Nanobody changes at a helical surface of a RidA family protein

An alanine near the end of a helix was the most distinctive residue of this site on a bacterial RidA family protein, because it offered a binder both a small nonpolar surface and a backbone hydrogen bond. The binder was a 112-residue nanobody. Every structure and binding effect described here was predicted by computation, not measured.

Target sequence: MVGEGRVLFVAGQIGWEPDGSWKKLDLVGQFGQALDNVVQVVRAAGGGPEHLASLTIYVTDIEAYRRDHRAVGAVYRAIMGKHFPAMALVAVSALVEPRALVEIQGYALL

Starting nanobody, numbered sequentially rather than by an antibody scheme: EVQLVESGGGLVQAGGSLRLSCVASGITSDDFIGAWYRQPPGNERDWVATIGNRGIDYADSVKGRFTVSRDNAKNTLYLQMNSLEPEDTATYYCWDLKYDIWGQGTLVTVSS

The predicted pose of the binder on its target:
Amino acid sequence: MVGEGRVLFVAGQIGWEPDGSWKKLDLVGQFGQALDNVVQVVRAAGGGPEHLASLTIYVTDIEAYRRDHRAVGAVYRAIMGKHFPAMALVAVSALVEPRALVEIQGYALL
Amino acid sequence: EVQLVESGGGLVQAGGSLRLSCVASGITSDDFIGAWYRQPPGNERDWVATIGNRGIDYADSVKGRFTVSRDNAKNTLYLQMNSLEPEDTATYYCWDLKYDIWGQGTLVTVSS
Repeated sequence: MVGEGRVLFVAGQIGWEPDGSWKKLDLVGQFGQALDNVVQVVRAAGGGPEHLASLTIYVTDIEAYRRDHRAVGAVYRAIMGKHFPAMALVAVSALVEPRALVEIQGYALL
Repeated sequence: EVQLVESGGGLVQAGGSLRLSCVASGITSDDFIGAWYRQPPGNERDWVATIGNRGIDYADSVKGRFTVSRDNAKNTLYLQMNSLEPEDTATYYCWDLKYDIWGQGTLVTVSS
């Protein structure tokens, strides 16, 4: 993917609510919340999901992701539509926040 | 308080159609990402379809037969089920991502 614009660095977002509280307890819900948190950072900078150029997705339980892969993909498309930045999803042994099942960081071009 | 209430379930013969409704109260319509799940008797809850502001998706087993839609003015999520098969027999639940809440479910029974 090649693009131009001002680069927005989106720090890693976990699946907590915008106020830092926790509602989403499973992977699908946390994924949706984390991705929406990323999109809200881009919106605060004047953009939208179409401006995301790259996402890196960290999960703590790859088997939960494999089990729920289609539901995760559906939530992704509900938020992002047909926009697919350069992406990787990888498992990690832990995230800093113990309740986090997923963390998403990214870059947008505005 | 946010609540989801499903309706429209019942007994239908194979090849028939049903339309399920999920009425949401206490939700602002601009944030709604909704999904349908189903739980066949004695089995785990399976994902069926998801609708959001930017896209709609279906499980492979229902694609082409089921259609999810939403009426924002009524805060209502719909599932139109056509060409029903006995394997579609399940309790159908709606789910809202933002509030992470589930409805009580509505039973669909498809007989041969």

That alanine, target Ala78, lay against binder Ile33 in CDR1 and shared its hydrogen bond with binder Arg54 in CDR2. The nanobody's Trp47, Thr50 and Asp57 gathered around target Ala74, one helical turn away, while CDR3 reached target Lys24, Gly29 and Gly32. Each mutant was built on the best nanobody so far, the incumbent, and compared with it.

D31K/D57S gave a predicted loss. Binder Asp31 in CDR1 had no consistent target contact, whereas Asp57 had touched target Ala74 and formed a salt bridge with Arg77. The mutant could not be placed reliably, and neither change could be blamed individually.

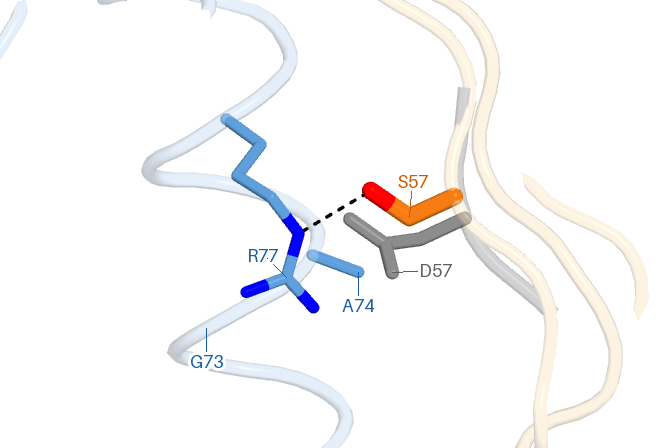
D57S beside target Gly73, Ala74 and Arg77, with the old side chain in gray, the new one in orange and target residues in blue. Each close-up shows one of several predicted models, with close polar atoms joined by dashes; only those that persist from model to model count as bonds in the text.

R54F was computed to be unfavorable. Binder Arg54 had rested against target Pro49, Ile79, Met80 and Gly81 and paired with Glu50, although it also sat near the like charge of Arg43. Phenylalanine gave no dependable pose, but losing the salt bridge plausibly outweighed any relief from repulsion.

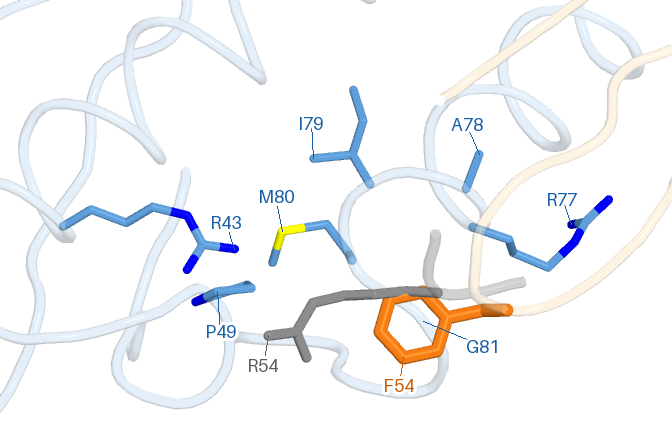
R54F among target Arg43, Pro49 and Arg77 through Gly81.

S29L, in CDR1, gave a predicted gain and became the incumbent. Neither serine nor leucine kept in touch with the target, so the contacts did not explain the result.

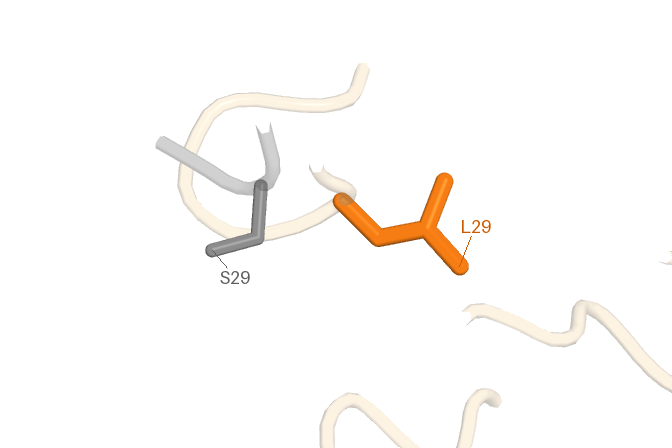
S29L, with no target residue near enough to draw.

L97E was strongly disfavored by the calculation. Binder Leu97 in CDR3 had covered target Gly29 and Gly32 and made a backbone hydrogen bond to Lys24. The mutant's placement was uncertain. Helical glycines leave a shallow surface that a nonpolar side chain can fill, and burying a carboxylate there was probably costly.

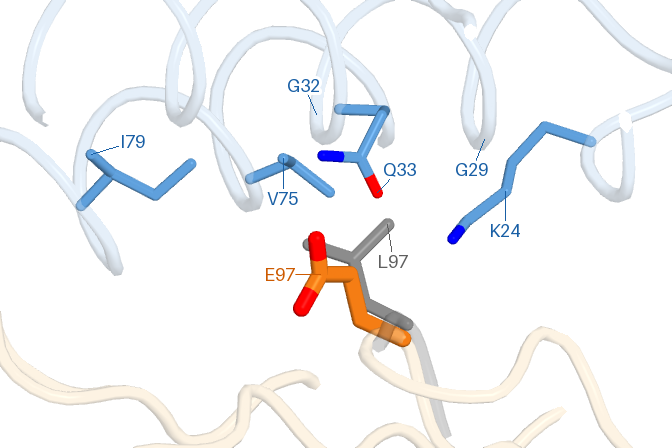
L97E laid onto the earlier pose, near target Lys24, Gly29, Gly32 and Val75.

With D57Q, the nanobody was a poorer predicted binder. The change removed the charge that had paired with target Arg77 and lengthened the side chain beside Ala74. Without a trustworthy model of the complex, either could have been responsible.

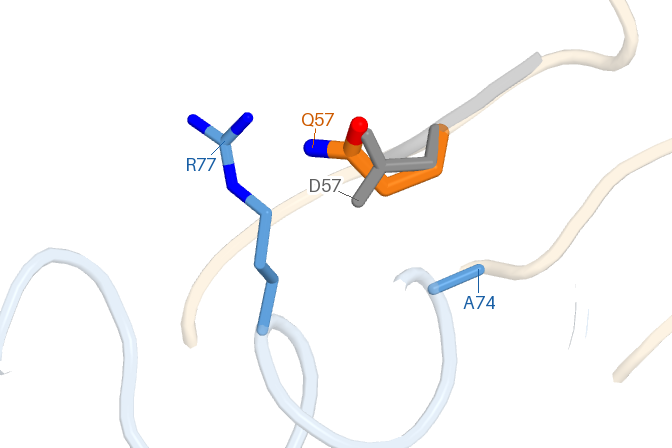
D57Q next to target Ala74 and Arg77.

D57S alone produced a large predicted gain and was carried forward with S29L. Binder Ser57 kept the contact with target Ala74 but gave up Arg77, and binder Leu97 exchanged target Gly29 for Val75. The salt bridge was evidently dispensable. Since glutamine had also removed the charge, serine's small size may have been what let the nanobody settle better. The earlier D31K/D57S loss now pointed toward D31K, though that mutant had also lacked S29L.

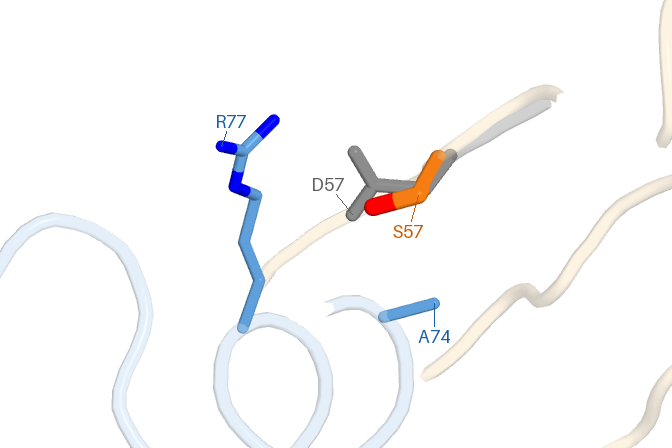
D57S next to target Ala74 and Arg77.

D100I led to a large predicted loss. Binder Asp100 in CDR3 had leaned against target Lys24, and no reliable pose emerged with isoleucine. An acidic group probably suited the lysine's surroundings better than a branched hydrocarbon, even without a modelled salt bridge.

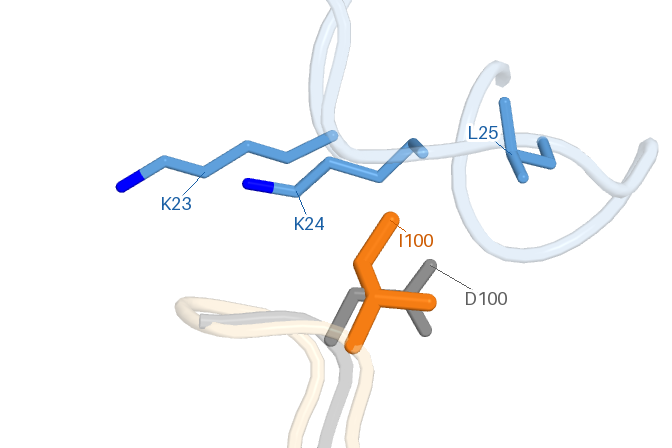
D100I alongside target Lys23, Lys24 and Leu25.

The calculation strongly disfavored T50S/S57I. Both CDR2 residues had touched target Ala74, and their replacements could not be located with confidence. Crowding by isoleucine would fit a preference for a small residue at binder position 57, but the loss of threonine's methyl group could also have mattered.

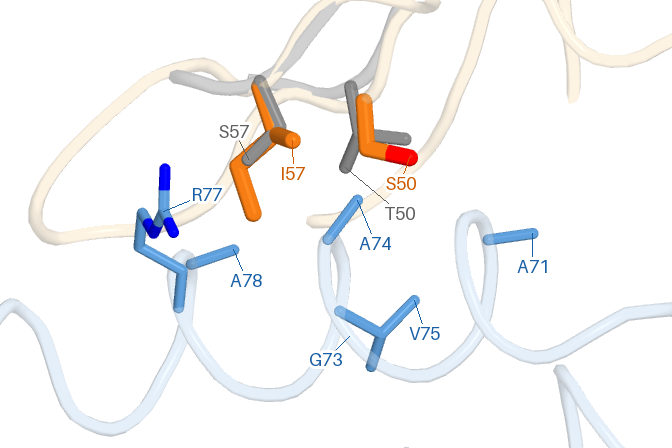
T50S/S57I laid onto the earlier pose, near target Ala71, Ala74, Arg77 and Ala78.

N53I made a poorer predicted binder. This CDR2 position only grazed target Ala78 before and after, so isoleucine seemingly added nonpolar surface with little to bury it against.

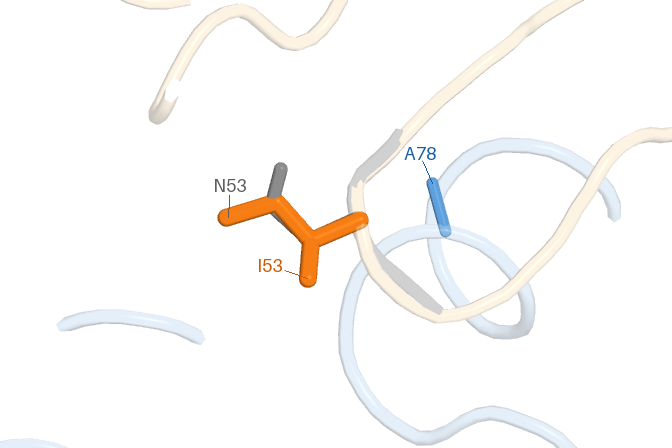
N53I near target Ala78.

R54Y/W95S was computed to be very unfavorable. It removed both the binder arginine that paired with target Glu50 and the CDR3 tryptophan that covered target Gly29, leaving no convincing bound arrangement. Tyrosine lacks the charge and serine the broad ring, so either change could have contributed.

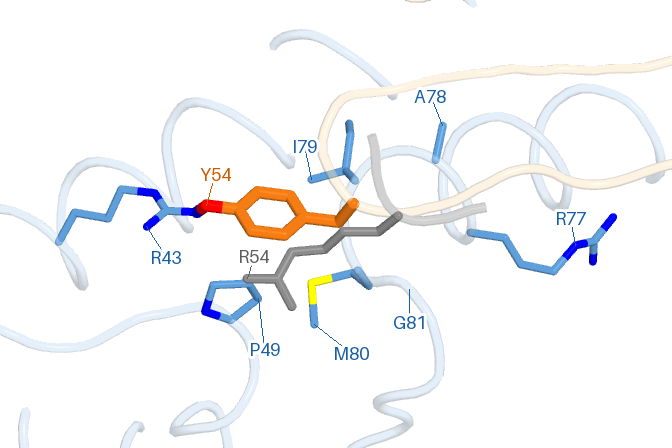
R54Y among target Arg43, Pro49 and Arg77 through Gly81.

For G55A/I56A in CDR2, the result was a predicted loss. Binder Gly55 had skimmed target Arg77 and Ala78, and alanine made fuller contact with Arg77, while binder Arg54 picked up target Gly81. Binder position 56 had no steady partner either way. The added contacts did not explain the loss, which may have come from altered loop shape or internal packing.

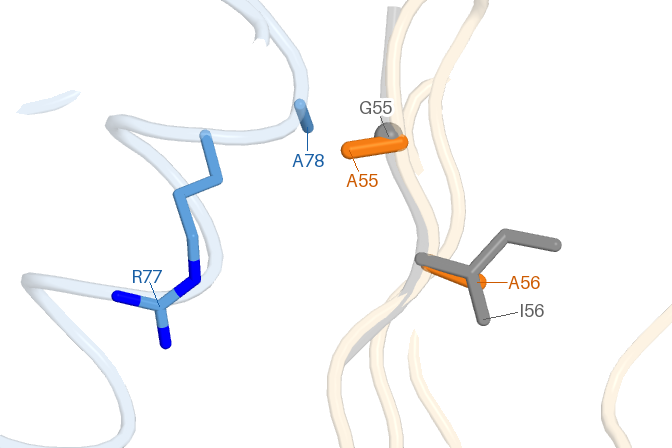
G55A/I56A beside target Arg77 and Ala78.

L97V yielded a much poorer predicted binder. Valine retained target Val75 but lost the Gly32 contact and the backbone hydrogen bond to Lys24, although binder Trp95 gained target Val28. Taken with L97E, this suggested that the position needed leucine's reach as well as its nonpolar character.

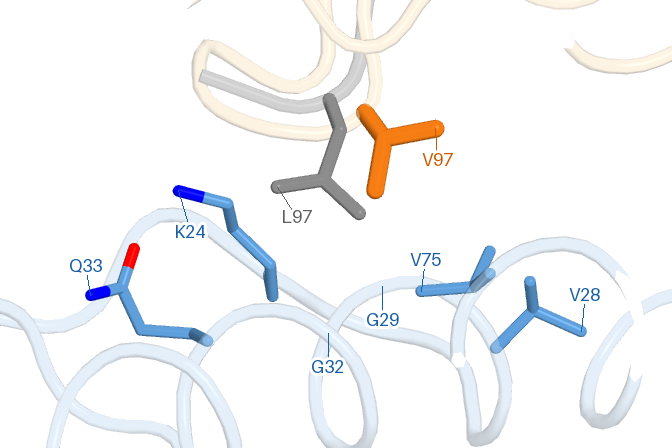
L97V near target Lys24, Val28, Gly29, Gly32 and Val75.

R54Y/K98N brought a large predicted loss. Binder Arg54 had supplied the salt bridge to target Glu50, and binder Lys98 in CDR3 a backbone hydrogen bond to target Lys24. The new contacts could not be assigned reliably. Another loss on replacing the arginine was suggestive, but the effect of K98N was not separable.

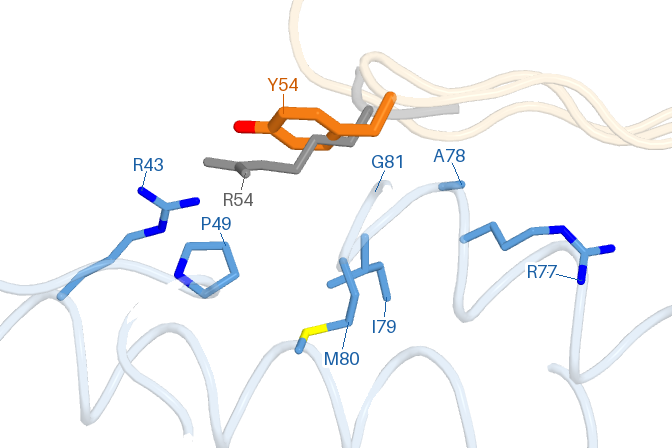
R54Y with target Arg43, Pro49, Ala78, Ile79 and Met80.

G52L was heavily disfavored by the calculation. Binder Gly52 in CDR2 had just brushed target Ala78, and the mutant had no well-defined placement. There was probably too little room for leucine against the helix, or the loop needed glycine's backbone freedom.

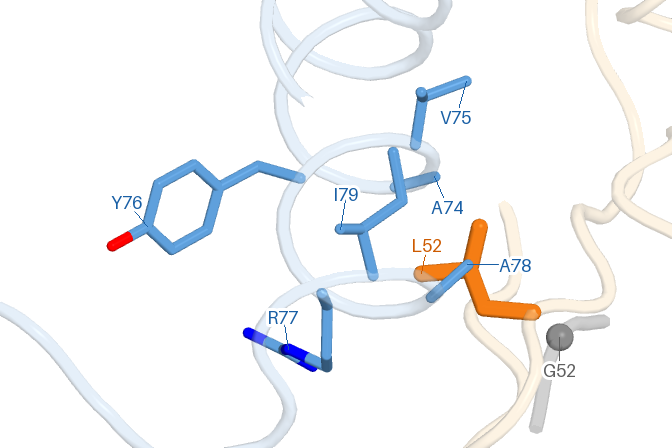
G52L laid onto the earlier pose, against target Ala74 through Ile79.

I33V/Y99H was computed to be favorable, and both changes joined the incumbent. Binder Val33 kept isoleucine's contacts with target Ala78 and Ile79. In CDR3, Tyr99 had lightly touched target Lys23 and Lys24, whereas histidine grazed only Lys23. Binder Phe32 newly met target Asp36 and Ile79, and binder Asn53 gained a backbone-to-backbone hydrogen bond with target Ala78. The smaller valine may have allowed a closer approach, but neither change was tested alone.

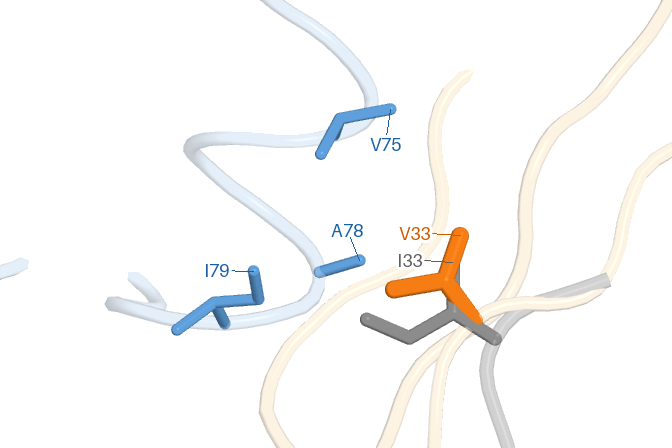
I33V facing target Val75, Ala78 and Ile79.

R54L/K98H came out as a large predicted loss. Binder Leu54 kept the hydrogen bond with target Ala78 and touched Ile79, Met80 and Gly81, but lost Pro49 and the Glu50 salt bridge. Binder His98 kept the backbone bond to target Lys24 and added Asp36. Elsewhere, binder Phe32 let go of target Asp36 and Ile79, and binder Leu97 traded target Val75 for Gly29. The missing salt bridge fitted every Arg54 replacement, though K98H may have shared responsibility.

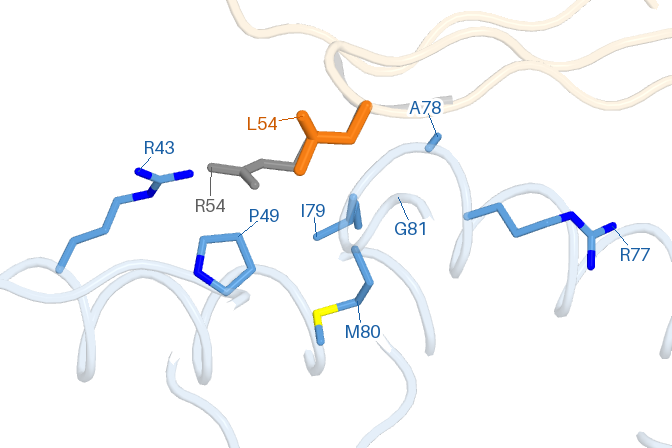
R54L among target Arg43, Pro49 and Arg77 through Gly81.

The best design overall carried S29L/I33V/D57S/Y99H. It was a much better predicted binder than the starting nanobody, and its interface was modelled with confidence.

Final sequence: EVQLVESGGGLVQAGGSLRLSCVASGITLDDFVGAWYRQPPGNERDWVATIGNRGISYADSVKGRFTVSRDNAKNTLYLQMNSLEPEDTATYYCWDLKHDIWGQGTLVTVSS

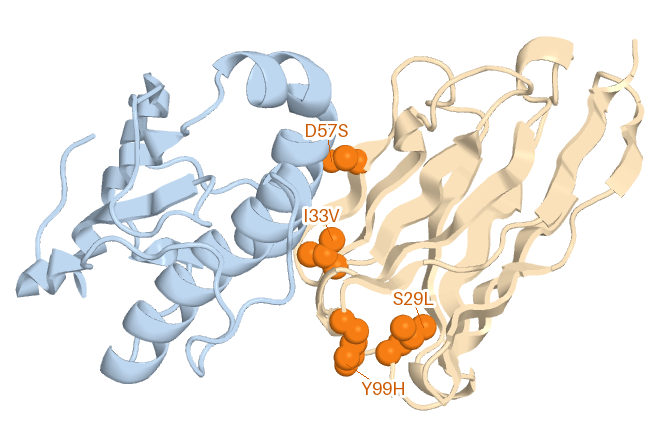
The final complex, with the target in pale blue, the nanobody in pale orange and the S29L/I33V/D57S/Y99H side chains as orange spheres.

Against this target, the predictions favored compact side chains along the helix carrying Ala74 and Ala78: serine at binder position 57, glycine at 52, and valine at 33 when accompanied by His99. Binder Trp47, Thr50 and Phe32 completed the packing on that helix. Near its end, binder Arg54 was preferred, probably because it combined a long packing surface with a charge for target Glu50. In CDR3, the favored arrangement put Trp95 and a full-length Leu97 over the target's glycines and valines, with binder Lys98 and Asp100 at target Lys24. Binder Leu29 was also favored, for no visible reason. The calculations argued against bulk at binder positions 52 and 57, isoleucine at 53 or 100, a shorter or acidic residue at 97, and an uncharged replacement for Arg54.